# Designing a minibinder against peptidase C26

The target is peptidase C26 from Coriobacteriales, or possibly one domain of it. The site poses a problem of mixed chemistry: a loop rich in proline, leucine and methionine lies beside strands and turns bearing charged and polar groups. A helical minibinder must cover the greasy parts without leaving the polar ones short of partners.

Target sequence: MDKKVKRPRICVPPRMEERTAPVSVDNFLAPLEGGASDFVDAIIAAGGMPVLMPMTHDDSLIAEYVEFCSGLAIPGGEDVDPALWGSEDSYDESLLNHDRDQLELALIKGFRAANKPIFATCRGMQILNVAYGGSLDMAIEKRQPLPGMMLWHHTGILSSPAHPIDIVEDSLLYHCVGDVTMVQANSSHHCSVLKLGKGLNQTGQATDGIPEAIEDPRAHFVLGVQWHPEYTWQRNETDACIWRSFVNACRA

Starting design: SILERIKEKDTAEELAAYVVEVKDETAAKSEEEQFEIAAEFFRTGKLKFGITRNELEELVAAAQ

The predicted pose of the binder on its target:
Amino acid sequence: MDKKVKRPRICVPPRMEERTAPVSVDNFLAPLEGGASDFVDAIIAAGGMPVLMPMTHDDSLIAEYVEFCSGLAIPGGEDVDPALWGSEDSYDESLLNHDRDQLELALIKGFRAANKPIFATCRGMQILNVAYGGSLDMAIEKRQPLPGMMLWHHTGILSSPAHPIDIVEDSLLYHCVGDVTMVQANSSHHCSVLKLGKGLNQTGQATDGIPEAIEDPRAHFVLGVQWHPEYTWQRNETDACIWRSFVNACRA
Amino acid sequence: SILERIKEKDTAEELAAYVVEVKDETAAKSEEEQFEIAAEFFRTGKLKFGITRNELEELVAAAQ
């Protein structure tokens, strides 16, 4: 019996949340930083130790978190700023979070340079693609996939499957889900990967071709998925296996 | 049938040209049939030729 097995430390970048009530009699509403409970719980259940870091742009502090943690898990959230891949189109600023964009890009670079595992979901997959130089489609419901055709099936109940995912054989994802080429996934997103970042492989897609998984085949473990396995792992073994595979990769 | 012809293409460029070739016939079909045809284009593109949806869309634009 190995009595020295410890939970690997897994860096989770913060989300900024506004309070719903004042913290003082002068109606001061101090924002909070934290992590989504279901995302944190999925890491714990898979045997990891989530480390909820502060919002920061201090390069030395970021480097300390990269050294301290064994892996990075990036949750969903706001839209990614289109200016990051050179888009000149205006975009609704209320849908963006520039602080998250900056921190998450810096963390991806740091963890990749250390060849430490990265697992990213939903927005996390999207900013992972951008970190590799890719681009996003910011409104998938407005894009006709092929001449004369319409496909729009990327919303649903997060606790339930929405559509199948076709998986590339022998990919990282393929092994994470127990060596199968198709799984069911939930869906709740209006953006998707458009141009794949350099060095990434797309290894999962929905039936309408929308990218659902990307990975870096040269890394120890770099995986992004477009769905939310944090809401389904208790009832869906393939989602649970993805979380465990990521946490196990953090032990090596 | 269109679905069978999609699976028989030998290159990504031939697949993209076939999208253009059948676009008017496809547009006349029901929405369910259009979905099935598009799905087969994307599946064949990825599984047989290793191309993404965006890459197929670019090839289709070049073929028009």

All structures and outcomes here are computed, not measured. The binder has 64 residues, so any higher number belongs to the target. Each trial is compared with the working design, the best so far.

## Trial 1: R to D at position 53

Binder R53, in helix 4, lies against target P145 and G209 and hydrogen-bonds to the D208 backbone, despite the like charge of nearby R143. In predicted binding, the advantage goes to the working design by a wide margin. The variant finds no reliable placement. Aspartate might suit R143, but it is probably too short to fill this space and may repel D208.

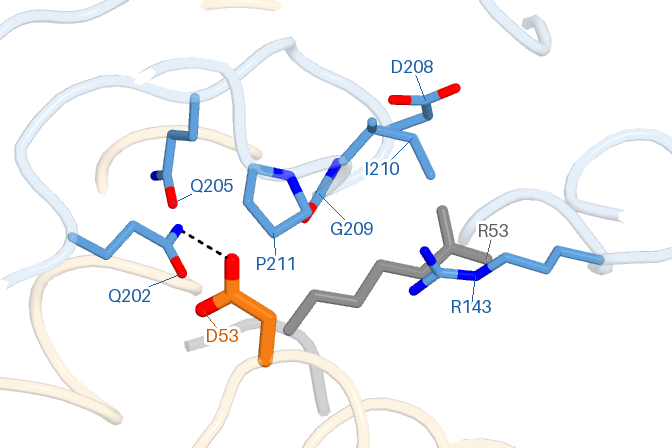
R to D at position 53 near target R143, D208 and G209, with the old side chain gray, the new one orange and target residues blue, as in all close-ups. Each close-up shows one of several predicted models, with close polar atoms joined by dashes; only those that persist from model to model count as bonds in the text.

## Trial 2: R to F at position 53

The same arginine gives up its charge and its bond to D208 for an aromatic ring. With this swap installed, the binder is predicted to be about equivalent, and R53 stays. F53 rests against target R143, L194, G209, I210 and P211, while binder F42 loses its backbone bond to Q205. The broad ring plausibly makes up in packing what is lost in hydrogen bonding.

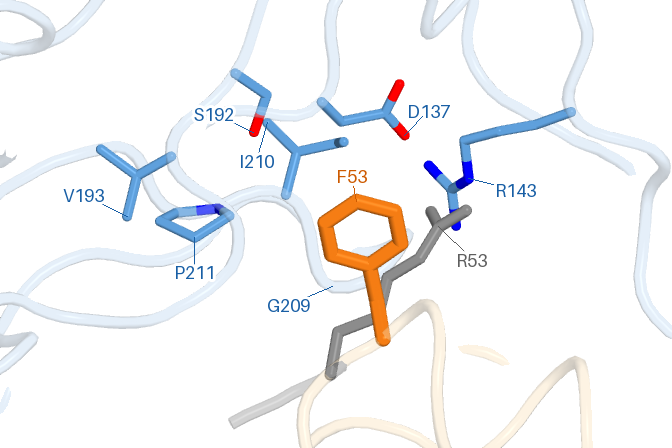
R to F at position 53, with target R143, G209, I210 and P211.

## Trial 3: E to D at position 57, V to P at position 60

In helix 4, E57 forms a salt bridge with target R143, and V60 touches P147. The predicted effect on binding is strongly unfavorable, and no dependable pose emerges. The shorter acid may miss R143, or proline may disrupt the helix; the trial cannot separate them.

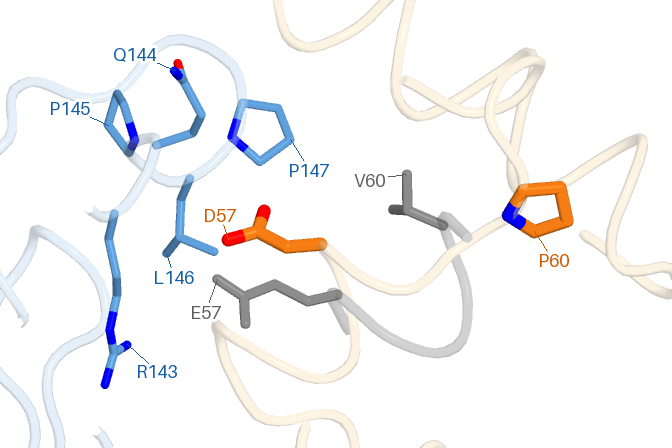
E to D at position 57 and V to P at position 60, beside target R143 through P147.

## Trial 4: Q to F at position 34

Q34, in helix 3, only grazes target G148, M149 and M150. The swap appears, in the model, to impair binding severely. The variant's placement is uncertain, so contacts offer no explanation, though a rigid ring may crowd the loop.

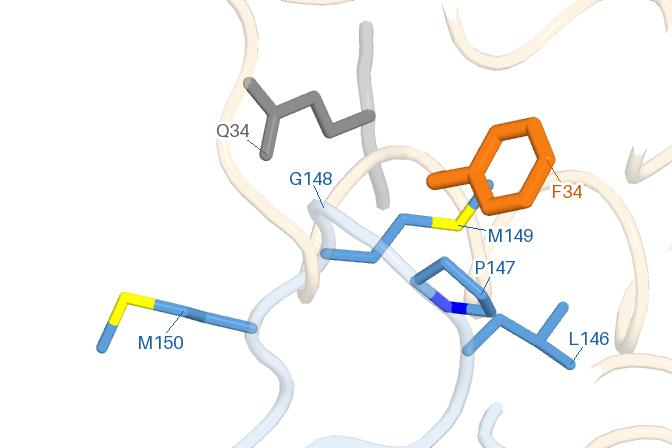
Q to F at position 34, laid onto the earlier design's pose near target G148, M149 and M150.

## Trial 5: F to N at position 35

F35, in helix 3, leans on target L151. Predicted binding gives the advantage to the variant, which becomes the working design. N35 merely brushes M150, while binder L56 gains contact with L146. Removing the ring may let the binder settle differently along the loop.

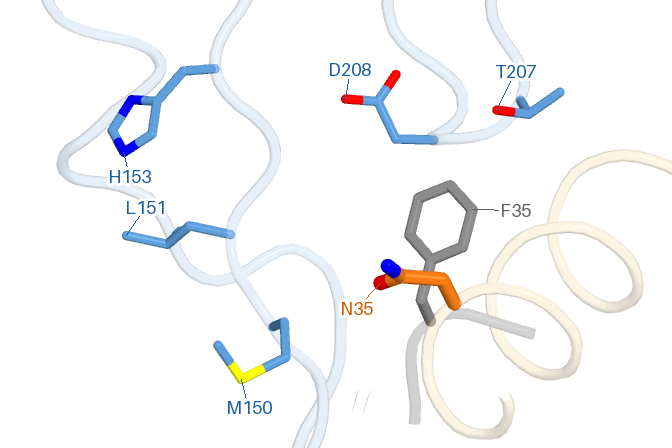
F to N at position 35, with target M150 and L151.

## Trial 6: N to W at position 54

N54, in helix 4, sits against target L194. With tryptophan installed, the design is expected to be an inferior binder, so N54 stays. W54 still meets L194, but binder V19, F41 and L56 all lose L146. The added bulk may tilt the binder off the loop.

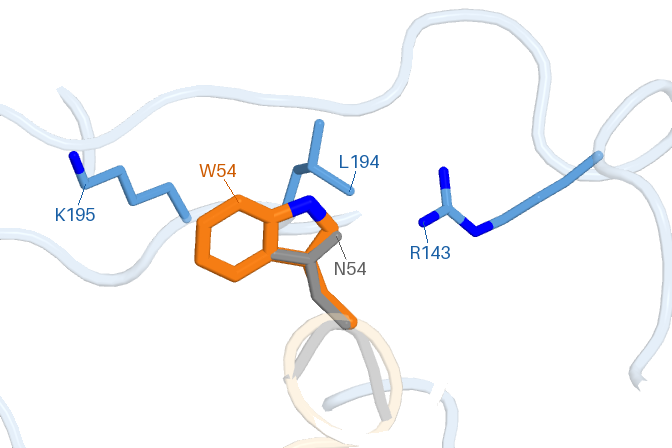
N to W at position 54, with target R143, L194 and K195.

## Trial 7: R to E at position 5, N to Q at position 35

R5, in helix 1, has no lasting contact with the target, and N35 brushes M150. The computed effect on binding is favorable, and both swaps carry forward. E5 remains off the interface. Q35 and binder A38 now reach target W152, and R53 gains a salt bridge with D208, though F41 loses M149 and L56 its firm contact with L146. Glutamine's extra length may help, but so may the change in overall charge.

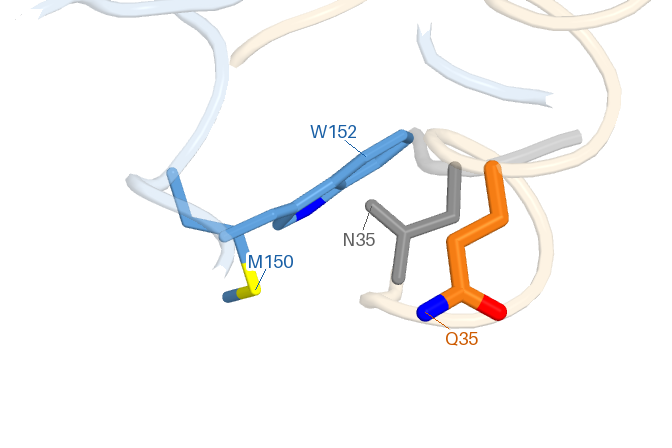
N to Q at position 35, with target M150 and W152.

## Trial 8: I to Y at position 37, E to W at position 57

I37, in helix 3, rests on target M149, and E57 pairs with R143. Together the swaps appear to impair predicted binding greatly. Y37 only skims M149, and W57 lies along Q144, P145 and L146 with no salt bridge. Either loss could outweigh the new aromatic contact.

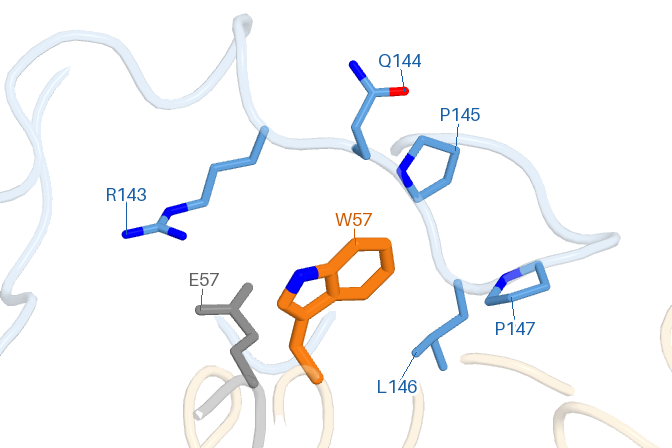
E to W at position 57, beside target R143 through P147.

## Trial 9: R to K at position 53

In the working design, R53 hydrogen-bonds to the backbone of target R143, Q144 and D208, forms a salt bridge with D208, and touches P145, G209 and I210. Against lysine, the working design has a large advantage in predicted binding. K53 keeps the D208 backbone bond but loses the other bonds and the salt bridge. Charge alone seems insufficient. Since phenylalanine held level earlier, a broad, flat end group may be what fits here.

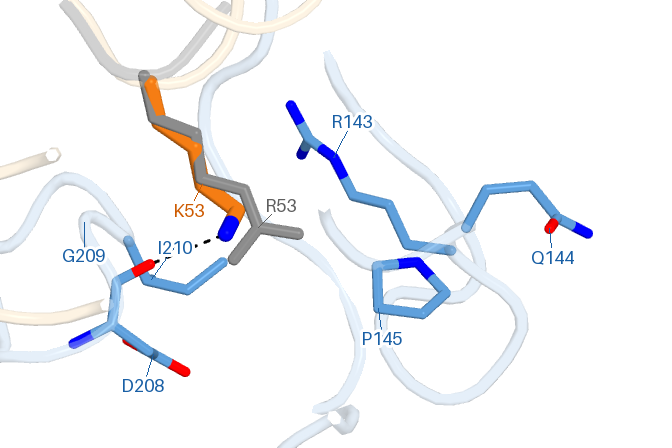
R to K at position 53, with target R143, Q144, D208 and G209.

## Trial 10: K to D at position 46, R to K at position 53

K46, in helix 3, bonds to the target's Q202 backbone and touches Q205, while R53 spans R143 to D208. With both swaps installed, the binder is predicted to be far inferior. D46 makes only glancing contact with V168, Q202 and Q205, and K53 again lacks the salt bridge. The lysine swap is costly by itself, so aspartate's share is unknown.

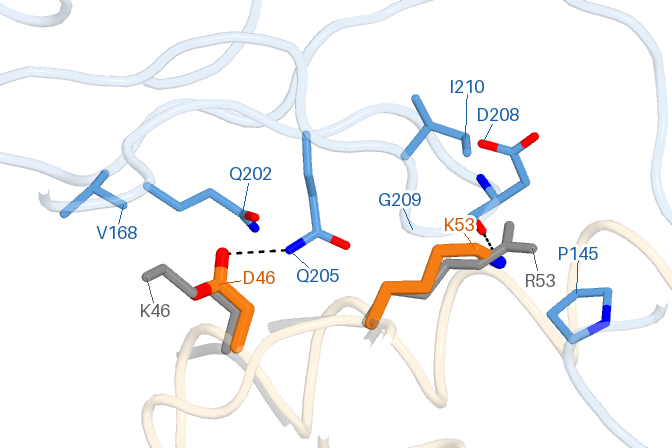
K to D at position 46 and R to K at position 53, with target Q202, Q205, D208 and G209.

## Trial 11: E to R at position 31, F to L at position 42

In helix 3, E31 touches target M150. F42 nestles among P145, L146, D208 and G209, and its backbone bonds to Q205. The modelled effect on binding is heavily unfavorable, with no trustworthy pose. Leucine may underfill the ring's space, but the charge reversal could also contribute.

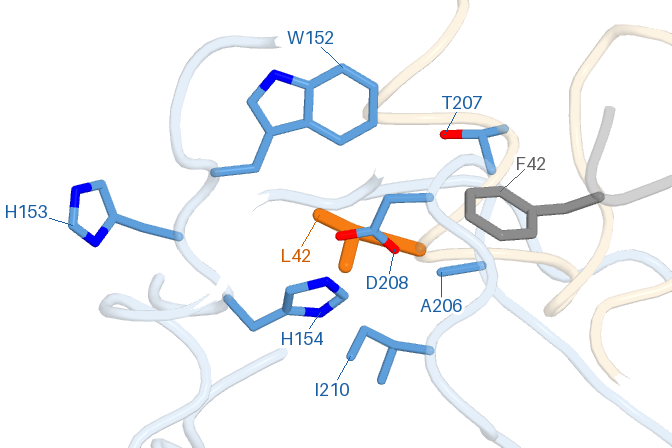
F to L at position 42, laid onto the earlier design's pose near target A206, T207 and D208.

## Trial 12: F to N at position 42

Here the ring that links target P145 and L146 to D208 and G209 is replaced alone. The swap appears to impair computed binding sharply. N42 keeps the Q205 bond and adds bonds to the T207 and D208 backbone, but loses P145 and L146. Hydrogen bonds apparently cannot replace a large nonpolar group between these loops.

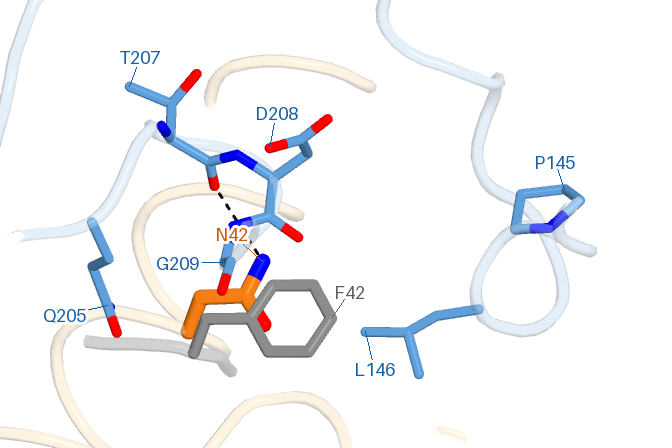
F to N at position 42, with target P145, L146, T207 and D208.

## Trial 13: R to Y at position 53, N to W at position 54

R53 bonds to the target on both the R143 and D208 sides, and N54 touches L194. Predicted binding gives the working design a large advantage, and the variant has no credible placement. Tryptophan was already a liability in trial 6, so this does not establish how tyrosine alone would fare.

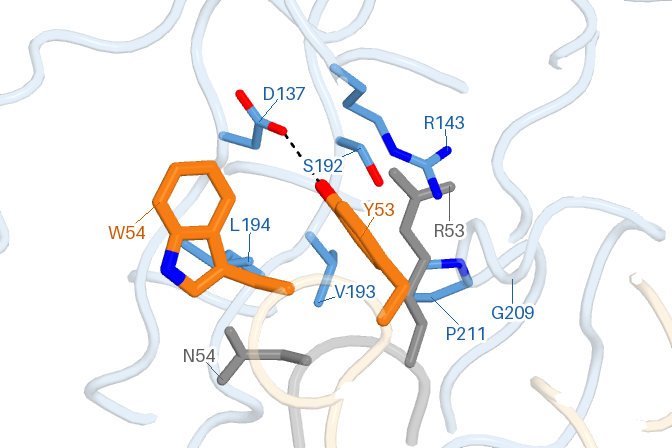
R to Y at position 53 and N to W at position 54, with target R143, L194 and G209.

## Trial 14: L to I at position 56

L56, in helix 4, lightly touches target L146. With isoleucine installed, the design is predicted to be an inferior binder. I56 makes no lasting target contact, and binder V19 shifts from L146 and P147 to M149. Branching nearer the backbone may disturb how the helices present themselves to the loop.

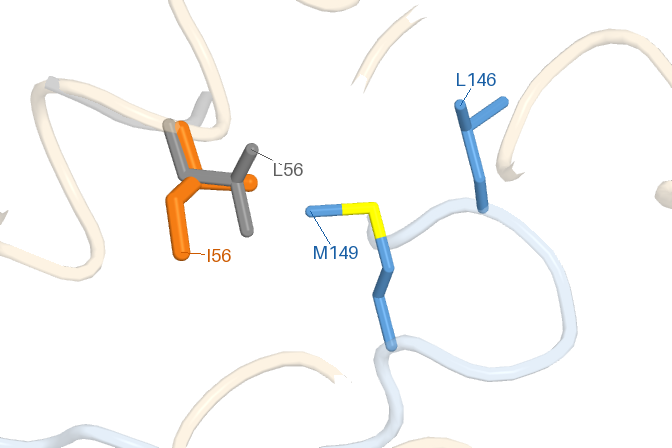
L to I at position 56, with target L146 and M149.

## Trial 15: V to A at position 19, L to A at position 56

V19, in helix 2, covers target L146 and P147, and L56 grazes L146. The expected effect on binding is very unfavorable, and the pose is unresolved. Trimming both probably removes nonpolar cover from the loop and may loosen the binder's core, though neither swap is isolated.

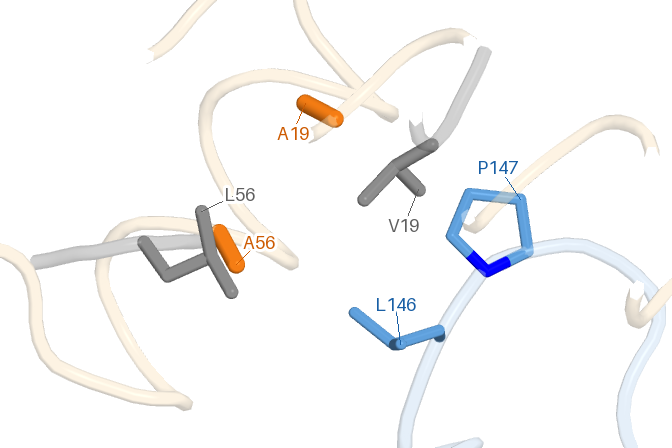
V to A at positions 19 and L to A at position 56, laid onto the earlier design's pose near target L146 and P147.

## Trial 16: K to A at position 46

K46 reaches toward the target's strands, bonding to the Q202 backbone and lying against Q205. Alanine appears to impair predicted binding badly, and the model cannot place the variant with confidence. A methyl group is probably too small to reach this surface.

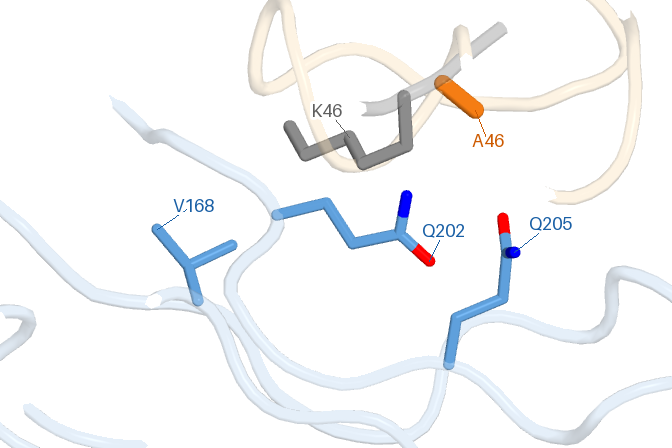
K to A at position 46, with target V168, Q202 and Q205.

## Trial 17: K to F at position 46

The same lysine, with its contacts to Q202 and Q205, now gives way to a ring. In predicted binding the advantage goes to the variant, the new working design. F46 spreads over target D166, V168 and Q202 through Q205. Binder A27 gains a backbone bond with G148, F41 regains M149 and L47 meets D166, although F42 and R53 lose P145 and R53 loses its salt bridge. Coverage seems to matter more here than charge, consistent with alanine's result.

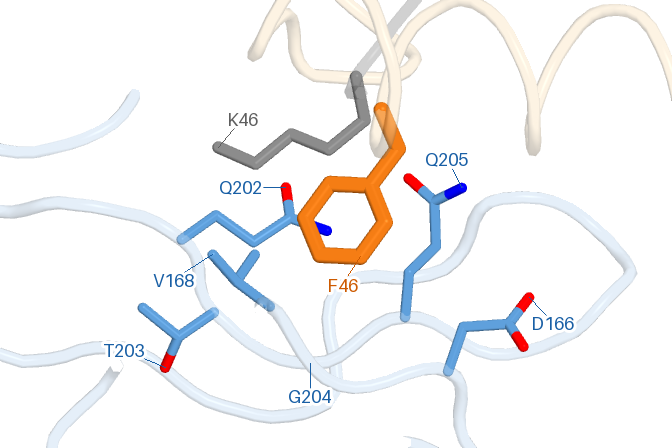
K to F at position 46, with target D166, V168 and Q202 through Q205.

## Trial 18: T to I at position 52

T52, in the loop before helix 4, touches target L196 and Q202. With isoleucine installed, the binder is expected to be inferior, so T52 stays. I52 keeps the same partners, but F41 loses L146 and R53 loses its bond to Q144. Threonine's hydroxyl may help cap the helix and position R53.

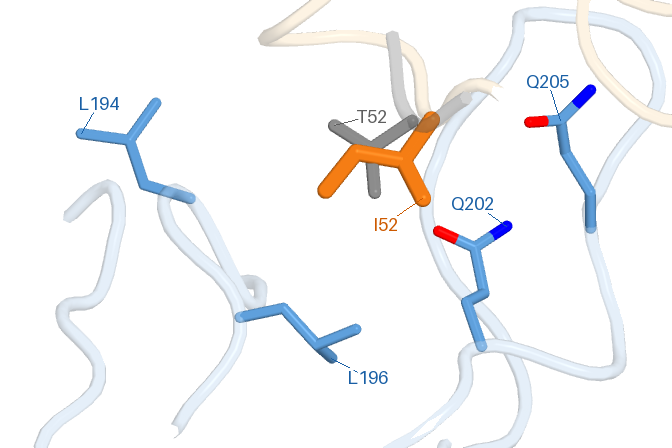
T to I at position 52, with target L196 and Q202.

## What this target wants

The best design overall comes from trial 17 and is predicted to bind far better than the start. It carries R to E at position 5, F to Q at position 35 and K to F at position 46.

Final design: SILEEIKEKDTAEELAAYVVEVKDETAAKSEEEQQEIAAEFFRTGFLKFGITRNELEELVAAAQ

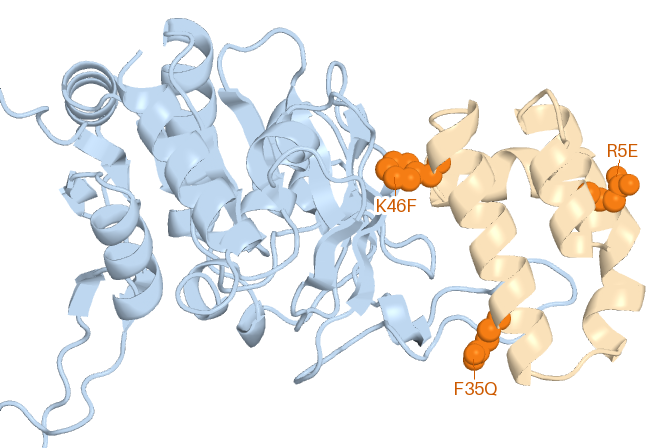
The final complex, with the target pale blue, the binder pale orange and side chains that differ from the start as orange spheres.

The predictions favor phenylalanine at binder position 42, between target L146 and D208, and at position 46, across the strands. Position 53 seems to need a broad, flat group: arginine is retained, and phenylalanine tied with it in the starting design.

Along the target loop from L146 to M150, the favored design keeps nonpolar V19, I37, F41 and V60, backed by L56, with A27 and Q34 bonding to the loop's backbone. An amide is preferred to a ring at position 35, although Q35 has no steady target contact in the final model. Binder R43 pairs with D166 and E57 with R143, but neither salt bridge is tested alone.

The predictions disfavor asparagine at position 42, alanine at 46, lysine or aspartate at 53, large rings at 34 and 54, and isoleucine at 52 or 56. Added hydrophobic surface seems to pay only where it fits without pulling the binder off the target's loop.